A shallow protein surface that mixes acid with grease poses an awkward problem for a binder. The TUDOR domain of a bacterial hypervirulence associated protein offers such a site: acidic loops lie beside β-strands carrying exposed tryptophans and small aliphatic side chains, with a few basic residues among them. A binder has to satisfy the polar, negatively charged loops and cover the apolar strands at the same time. The binder here is a nanobody, a single antibody domain that reaches its target mainly through three loops, CDR1 to CDR3. All the effects described below are computed, not measured: they come from predicted structures judged at the binding interface.

Target sequence: MKDFSTNTEVRWNWGEGHATGYIREKFTDRVVRDIDGTEVVRDADEENPAYLVEQDDGQEVLKSASELEKAET

Starting nanobody: QVQLVESGGGLVQAGGSLRLSCGASGTDFIFNRMGWYRQASGKQRELVASISRGGTPNYADSVKGRFTISRDNAKNTVYLQMNSLKPEDTAVYYCKANYYTSDGGDPYWGQGTQVTVSS

A model of the two together, with the target as the first chain:
């Protein structure tokens, strides 16, 4: 089970590359967020929490723990 | 496939101006936050400016008052007006566009355009 602390830099796969951002908030039950005009839902639980991640340009994304890895460099 | 293409870079003397454009092809959707990054030789890529879908800008301190970001959602295009250019602004400038849905979402990146400011 992956668990990330606030402000941990994380990465996830995008196409053939990677995207990164910083953990801002953890959710262990259903979460709904308006992400820059898009409504996003995750059905999080304690075994697969969801995280609000902020990229360096201010763009937020909502990702499940299973989609994330700690950034190595 | 979605592609971002930058244009408008080049060589300019200090104090001059350039206008960068970044257009998207291969999609009809409107991006979430779009923006510009730059990377000078031997340095890490840094945020220059970003703009929300609704048009609210955010600027790095080093460019405030000199650069203006704007977007045209009908054309899927983001612009960077660069005034009062300094040699320190020399870098490859990259466009970034975010697209997000309930199923997930990730940024798209352009290939970059060189901006060189001579003293």
């Amino acid at each position: 089970m992956k668990d990330f602390s606030t402000n941990t830099e994380v990465r996830w796969n995008w196409g053939e590359g990677h995207a990164t951002g910083y953990i801002r908030e953890k959710f262990t039950d259903r979460v709904v967020r308006d992400i820059d005009g898009t409504e996003v839902v995750r059905d999080a639980d304690e075994e697969n929490p969801a995280y609000l991640v902020e990229q360096d340009d201010g763009q937020e994304v909502l990702k499940s723990a299973s989609e994330l890895e700690k950034a190595e460099t | 496939q979605v592609q971002l293409v930058e244009s408008g870079g080049g060589l300019v003397q200090a104090g001059g101006s350039l206008r960068l454009s970044c257009g998207a092809s291969g999609t009809d959707f409107i991006f979430n936050r779009m923006g510009w990054y730059r990377q000078a030789s031997g340095k890490q890529r840094e945020l220059v400016a970003s703009i929300s879908r609704g048009g609210t800008p955010n600027y790095a301190d080093s460019v405030k008052g000199r650069f203006t970001i704007s977007r045209d959602n009908a054309k899927n295009t983001v612009y960077l007006q660069m005034n009062s250019l300094k040699p320190e602004d020399t870098a490859v400038y990259y466009c970034k566009a975010n697209y997000y849905t309930s199923d997930g979402g990730d940024p798209y990146w352009g290939q970059g355009t060189q901006v060189t400011v001579s003293s």

Numbering runs sequentially along each chain, not by an antibody scheme. In the starting model, the binder's Asn32 and Arg33 (CDR1), Ser50 and Arg53 (CDR2) and Tyr37 and Leu47 (framework) face the target's acidic loops around Asp36 and Asp57. CDR3 covers the strands, from Ile35 and Val40 to Trp14. This design is the first template. Each variant is compared with the template of the moment, and its edits are kept only if it replaces that template.

## Variant 1: Arg53Ile and Pro107Asp

In CDR2, Arg53 hydrogen-bonds through its backbone to the target's Asp36. In CDR3, Pro107 makes a backbone hydrogen bond to Trp14 and packs against Ala19. The edits put an aliphatic side chain at the first position and an acid at the second.

The pair is predicted to impair binding, and the template stays. The model no longer places either residue with confidence. A likely reason is charge: together the edits remove a positive side chain and add a negative one, facing a target site rich in acids. The two contributions cannot be separated.

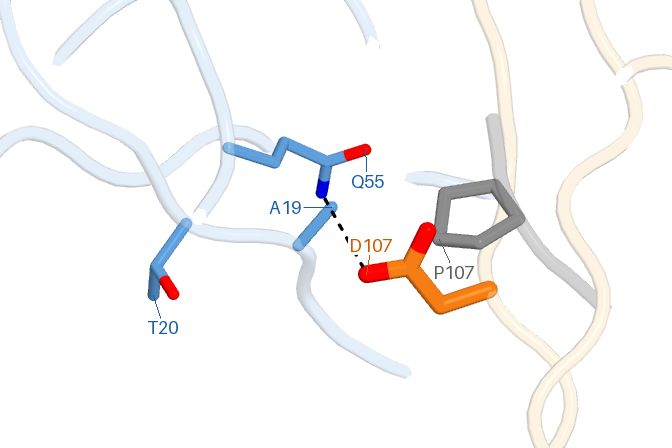
Close-up of Pro107Asp, with the old side chain in gray, the new one in orange and the target's Ala19, Thr20 and Gln55 in blue. Dashes in these pictures mark polar contacts in a single prediction; the text counts only contacts that most of the models share.

## Variant 2: Arg53Phe and Gly104Pro

Arg53 changes again, this time to an aromatic residue, while Gly104, in the middle of CDR3, becomes proline. Gly104 makes only slight contact with the target's Arg42.

This variant too is predicted to impair binding, so neither edit is kept. Both positions lose a reliable placement in the model. Proline is much more rigid than glycine, which may disturb the loop, but the loss of arginine's charge could matter just as much.

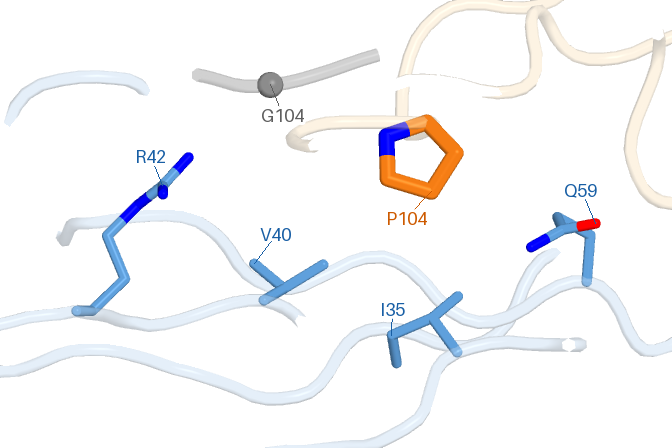
Close-up of Gly104Pro, laid onto the earlier design's pose, with the target's Ile35, Val40, Arg42 and Gln59.

## Variant 3: Ser52Glu and Asp103Ser

Ser52, in CDR2, lies near the target's Asp36 and touches it only lightly. Asp103, in CDR3, has a similarly light contact with Arg42. One edit introduces an acid and the other takes one away.

Binding is predicted to be impaired, and the template is unchanged. No dependable contacts remain at either site. Both edits plausibly work against the local charge, since glutamate would sit near an aspartate and Arg42 would lose an acidic neighbor. Which one costs more is unknown.

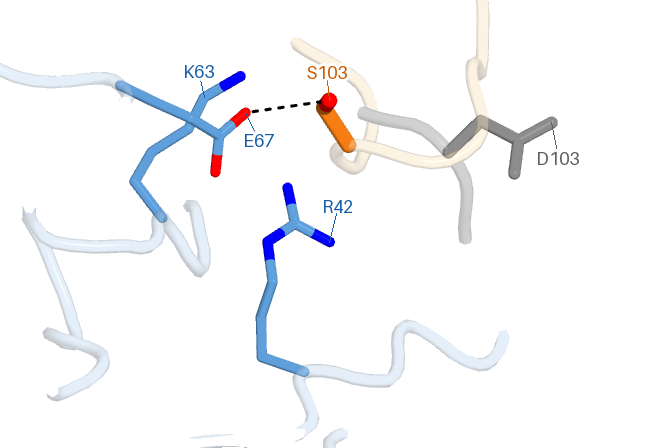
Close-up of Asp103Ser, with the target's Arg42, Lys63 and Glu67.

## Variant 4: Arg53Ile and Asn98Lys

Arg53Ile returns with a different partner. Asn98, in CDR3, hydrogen-bonds to the target's Asp57 and packs on Gln59; lysine replaces its short amide with a long, positively charged chain.

The combination is predicted to impair binding and is dropped. Neither new side chain is placed with confidence. Since one edit removes a positive charge and the other adds one, net charge alone is a poor explanation; the loss of asparagine's compact amide may contribute.

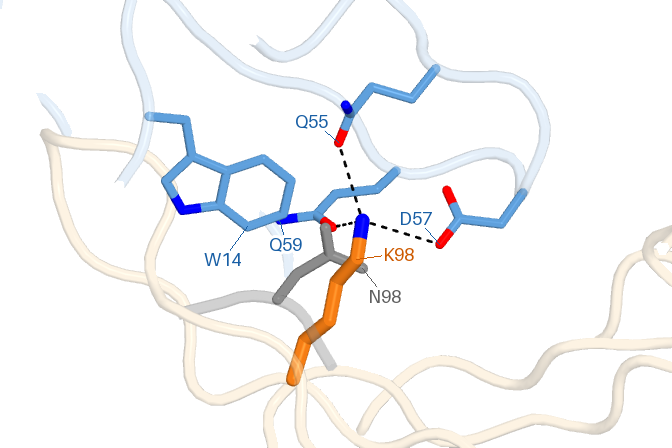
Close-up of Asn98Lys, with the target's Trp14, Gln55, Asp57 and Gln59.

## Variant 5: Ser50Pro

This single edit is in CDR2. The side chain of Ser50 hydrogen-bonds to the backbone of the target's Asp57, and the residue also packs against that aspartate. Proline has no hydroxyl.

The variant is predicted to impair binding, and serine stays in the template. The model offers no trustworthy arrangement for Pro50. The simplest inference is that the lost hydroxyl matters, though proline's rigidity could also play a part.

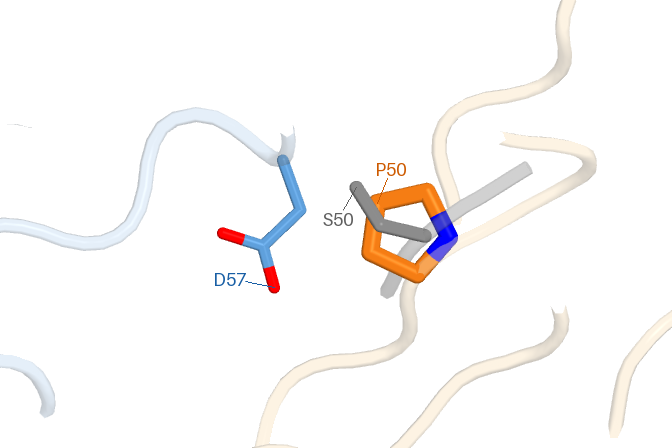
Close-up of Ser50Pro, with the target's Asp57.

## Variant 6: Ser50Gly

The same serine is now replaced by glycine, which also lacks the hydroxyl but leaves the backbone flexible rather than stiff.

Again the edit is predicted to impair binding, and the template keeps Ser50. Gly50 has no confidently modelled contact. As proline and glycine differ so much in flexibility, the hydroxyl they both lack is the more economical explanation.

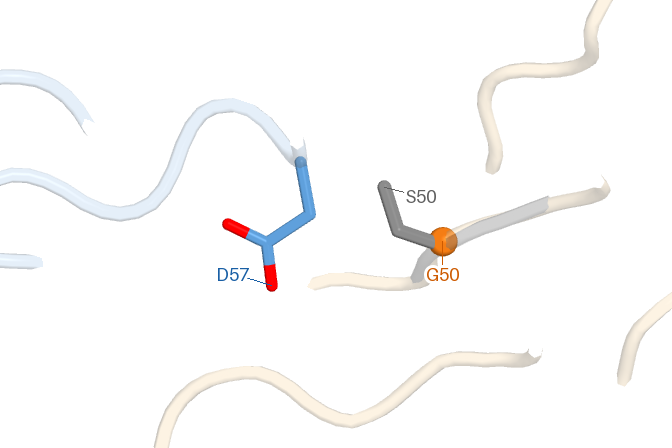
Close-up of Ser50Gly, laid onto the earlier design's pose, with the target's Asp57.

## Variant 7: Asn98Lys and Asp106Gly

Asn98Lys appears here beside a second CDR3 edit. Asp106 is well connected in the template: it hydrogen-bonds to the target's Trp12, packs on Trp14 and forms a salt bridge with Lys63. Glycine has no side chain with which to do any of this.

The pair is predicted to impair binding and is not carried forward. The contacts of both residues become uncertain. Losing the acid opposite Lys63 is a reasonable suspect, but Asn98Lys changes at the same time, so the effect cannot be assigned.

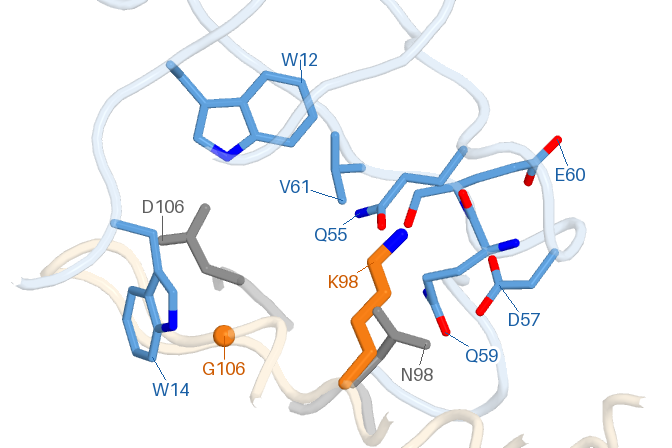
Close-up of Asn98Lys and Asp106Gly, laid onto the earlier design's pose, with the target's Trp12, Trp14, Gln55, Asp57, Gln59, Glu60 and Val61.

## Variant 8: Tyr100Leu and Pro107Ile

Both edits place aliphatic side chains in CDR3. Tyr100 packs on the target's Ile35, Val40, Val61 and Leu62, with hydrogen bonds to Thr38 and to the backbone of Leu62. Pro107 has its backbone bond to Trp14 and its packing on Ala19.

This variant is predicted to improve binding by a large margin, and it becomes the template with both edits. Leu100 now packs on Trp14, Ile35 and Thr38, and Ile107 on Trp14. Elsewhere, Asn98 gains a hydrogen bond to Gln55 and Ser102 a backbone pairing with Val41, while Tyr37 and Lys96 lose some contact with Asp57. Aliphatic side chains probably suit this apolar patch, although the pair does not show which edit matters more.

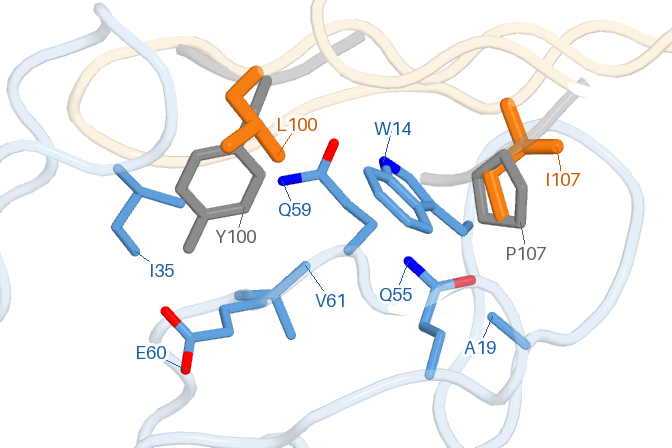
Close-up of Tyr100Leu and Pro107Ile, with the target's Trp14, Ala19, Ile35, Gln55, Gln59, Glu60 and Val61.

## Variant 9: Ile30Ser and Ser102Ala

Ile30, in CDR1, has no steady contact with the target. Ser102, in CDR3, pairs with Val41 backbone to backbone, so its side chain is not part of that bond.

The two edits together are predicted to improve binding, and both enter the template. Ala102 keeps the pairing with Val41, and Ser30 still makes no steady contact. The listed contacts therefore do not explain the gain, and it cannot be credited to either edit.

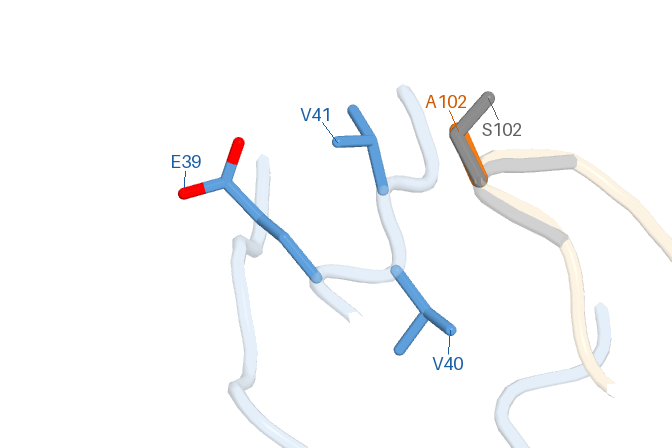
Close-up of Ser102Ala, with the target's Glu39, Val40 and Val41.

## Variant 10: Ile107Asn

Position 107 is now tested alone. The template's Ile107 packs on the target's Trp14; asparagine is similar in size but polar.

The edit is predicted to impair binding, so isoleucine remains. Asn107 makes only fleeting contact with Trp14, Ala19 and Gln55. Arg53 gains a hydrogen bond to the backbone of Asp36, evidently not enough to compensate. The likely cost is apolar packing against the tryptophan.

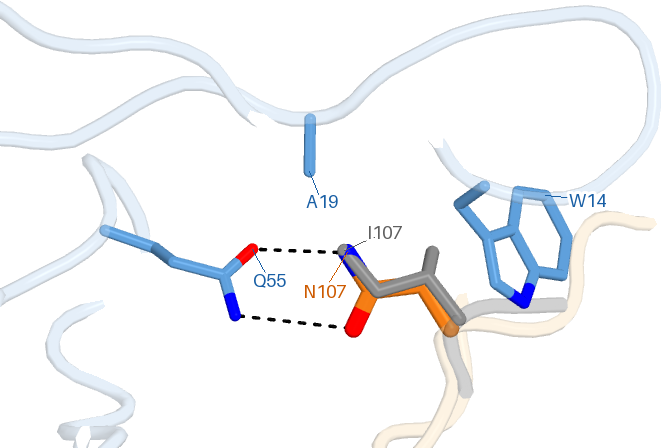
Close-up of Ile107Asn, with the target's Trp14, Ala19 and Gln55.

## Variant 11: Ala102Ser and Ile107Asp

One edit restores serine at position 102, where the backbone pairs with Val41. The other replaces Ile107, which packs on Trp14, with an acid.

Together they are predicted to impair binding severely, and the template is retained. Ser102 keeps the backbone pairing. Asp107 hydrogen-bonds to Gln55 and, through its backbone, to Trp14, but Asn98 loses its bonds to Gln55 and Asp57. A charged group is probably a poor substitute for an apolar one against Trp14, though the serine's share remains open.

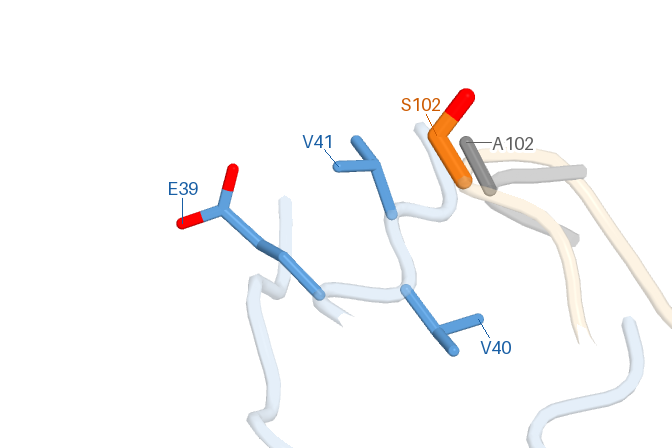
Close-up of Ala102Ser, with the target's Glu39, Val40 and Val41.

## Variant 12: Asn32Lys and Thr101Leu

In CDR1, the side chain of Asn32 hydrogen-bonds to the backbone of the target's Asp36 and to Thr38, and the residue packs on Asp36. Thr101, in CDR3, lightly touches Thr38, Glu39 and Val40. The edits bring in a long basic chain and an aliphatic one.

The pair is predicted to impair binding severely, and neither edit is kept. No clear contacts emerge at either position. Lysine's charge might seem welcome beside Asp36, but it lacks the amide that can both donate and accept hydrogen bonds. Thr101Leu may also contribute.

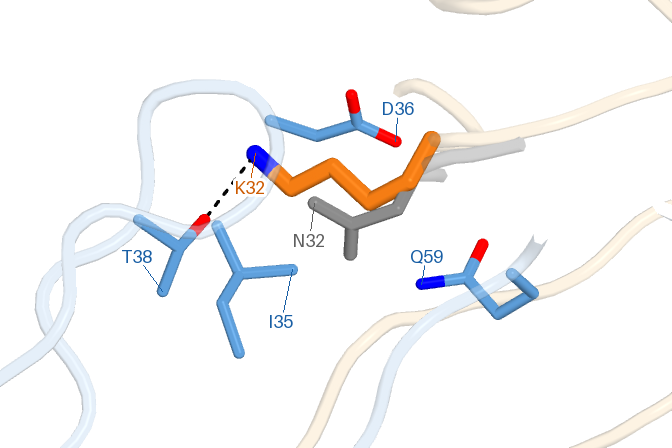
Close-up of Asn32Lys, with the target's Ile35, Asp36, Thr38 and Gln59.

## Variant 13: Tyr99Phe and Asp106Tyr

Both edits fall in CDR3. Tyr99 makes no steady contact with the target, and its edit removes only a hydroxyl. Asp106 packs on Trp14 in the current template, and its replacement is large and aromatic.

The variant is predicted to impair binding and is set aside. Phe99 remains without steady contact, and Tyr106 merely grazes Trp14, while Leu100 gains packing on Gln59. Tyrosine's bulk may fit poorly here, but the contacts give only a partial account.

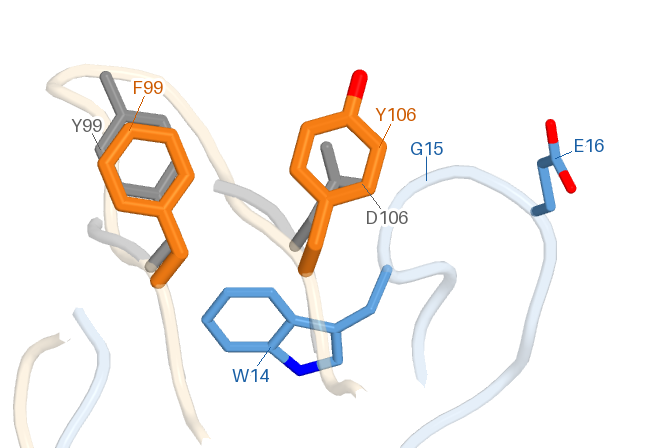
Close-up of Asp106Tyr and Tyr99Phe, with the target's Trp14, Gly15 and Glu16.

## Variant 14: Arg53Tyr

Here Arg53 changes alone. In the current template its backbone hydrogen-bonds to the target's Asp36 and its side chain to the backbone of Gly37. Tyrosine can still form hydrogen bonds but carries no positive charge.

The edit is predicted to impair binding, and arginine stays. Tyr53 keeps the backbone bond to Asp36 but not the side-chain bond to Gly37. Tyr37 regains packing on Asp57, while Leu100 loses its packing on Val40. The missing bond and the missing charge near Asp36 together offer a plausible reason.

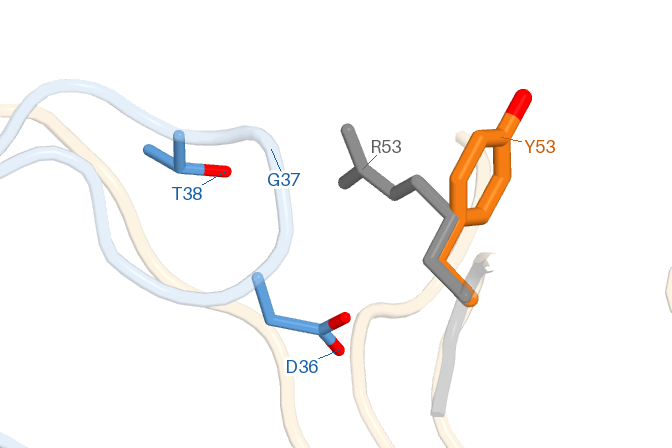
Close-up of Arg53Tyr, with the target's Asp36, Gly37 and Thr38.

## Variant 15: Asn98Thr

Asn98 is also tested alone. In the template it hydrogen-bonds to the target's Gln55 and Asp57 and packs on Gln59. Threonine is polar too, but has a hydroxyl and a methyl group in place of the amide.

This single edit is predicted to impair binding severely, and asparagine is retained. Thr98 packs on Trp14 and Gln59 but makes neither hydrogen bond. Polarity alone seems insufficient; the amide appears to be what links the two target residues.

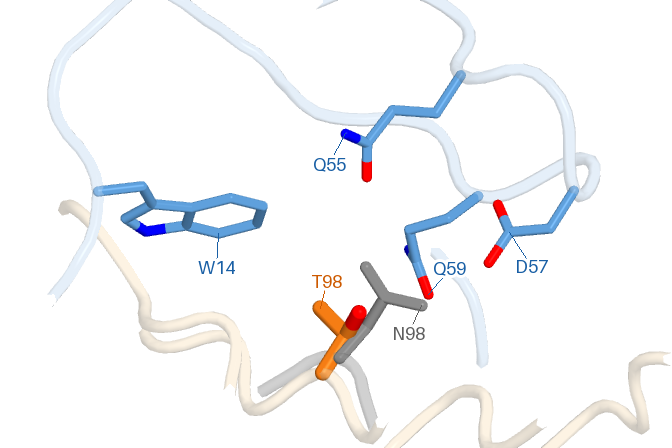
Close-up of Asn98Thr, with the target's Trp14, Gln55, Asp57 and Gln59.

## Variant 16: Gly105Ser

Gly105, late in CDR3, makes only slight contact with the target's Trp14. Serine adds a small hydroxyl-bearing side chain.

The edit is predicted to improve binding, and Ser105 joins the template. It packs on Val61 and hydrogen-bonds to Lys63, while Lys96 loses its hydrogen bond to Gln55. A small polar side chain probably gives the loop a useful contact with the lysine that glycine could not supply.

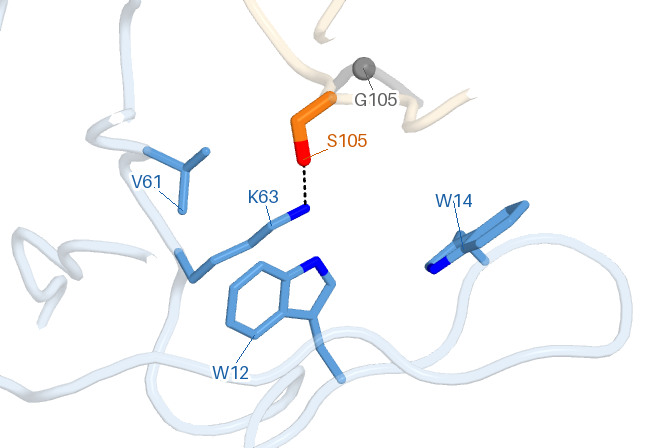
Close-up of Gly105Ser, with the target's Trp12, Trp14, Val61 and Lys63.

## Variant 17: Asn32Ile

Asn32 is now edited by itself. Its side chain still bonds to the backbone of the target's Asp36 and to Thr38; isoleucine is similar in bulk but cannot form hydrogen bonds through its side chain.

The variant is predicted to impair binding severely, so the template keeps Asn32. The model gives no confident contacts for Ile32. Loss of the amide is the likely cause, in keeping with the earlier result for lysine.

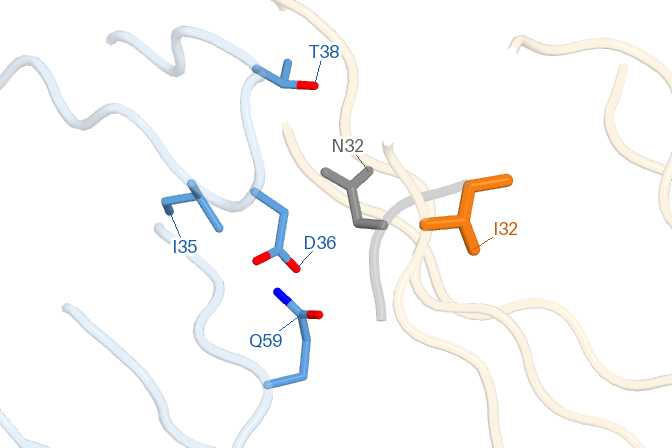
Close-up of Asn32Ile, with the target's Ile35, Asp36, Thr38 and Gln59.

## The design that stands

The best design is the template from variant 16, which carries Ile30Ser, Tyr100Leu, Ser102Ala, Gly105Ser and Pro107Ile. Its interface is confidently modelled, and it is predicted to bind far better than the starting nanobody.

Final nanobody: QVQLVESGGGLVQAGGSLRLSCGASGTDFSFNRMGWYRQASGKQRELVASISRGGTPNYADSVKGRFTISRDNAKNTVYLQMNSLKPEDTAVYYCKANYLTADGSDIYWGQGTQVTVSS

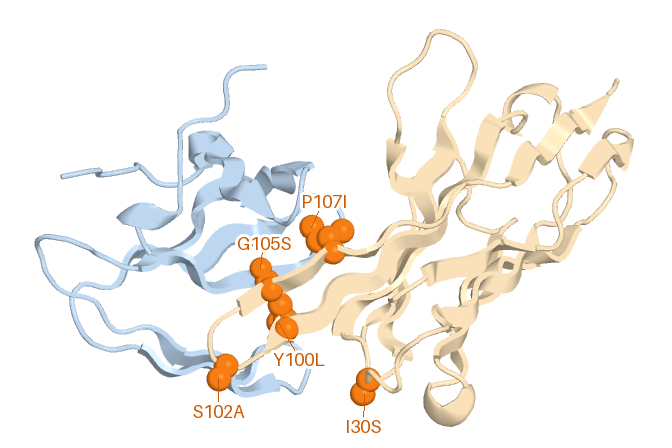
The whole final complex, with the target in pale blue, the binder in pale orange and the side chains that differ from the start as orange spheres.

## What this target wants from a binder

Against the acidic loops, the predictions favor compact hydrogen-bonding side chains. Asn32 serves Asp36 and Thr38, and Asn98 serves Gln55 and Asp57; in single edits, isoleucine at 32 and threonine at 98 both carry a heavy predicted cost. Ser50 needs its small hydroxyl for the backbone of Asp57, as neither proline nor glycine is tolerated. Arginine is favored at 53, where tyrosine alone does worse, and isoleucine and phenylalanine also fail, though only alongside other edits.

Against the strands, the need is different. Position 107 favors an aliphatic side chain on Trp14: asparagine alone is worse, and aspartate fares badly in both its pairings. Leucine at 100 suits the patch around Ile35 and Val40, but its gain arrives together with Ile107. Serine at 105, tested alone, adds a useful contact with Lys63. At 102, the backbone pairing with Val41 survives with either serine or alanine, so the benefit of alanine remains unproven.

The predictions advise against adding acids near the target's own acids or against Trp14, and against trading a well-placed amide for a merely charged or merely polar group. Proline at 104 and changes at Asp103 and Asp106 also look unfavorable, but each was tried only alongside another edit, so those cautions are weaker.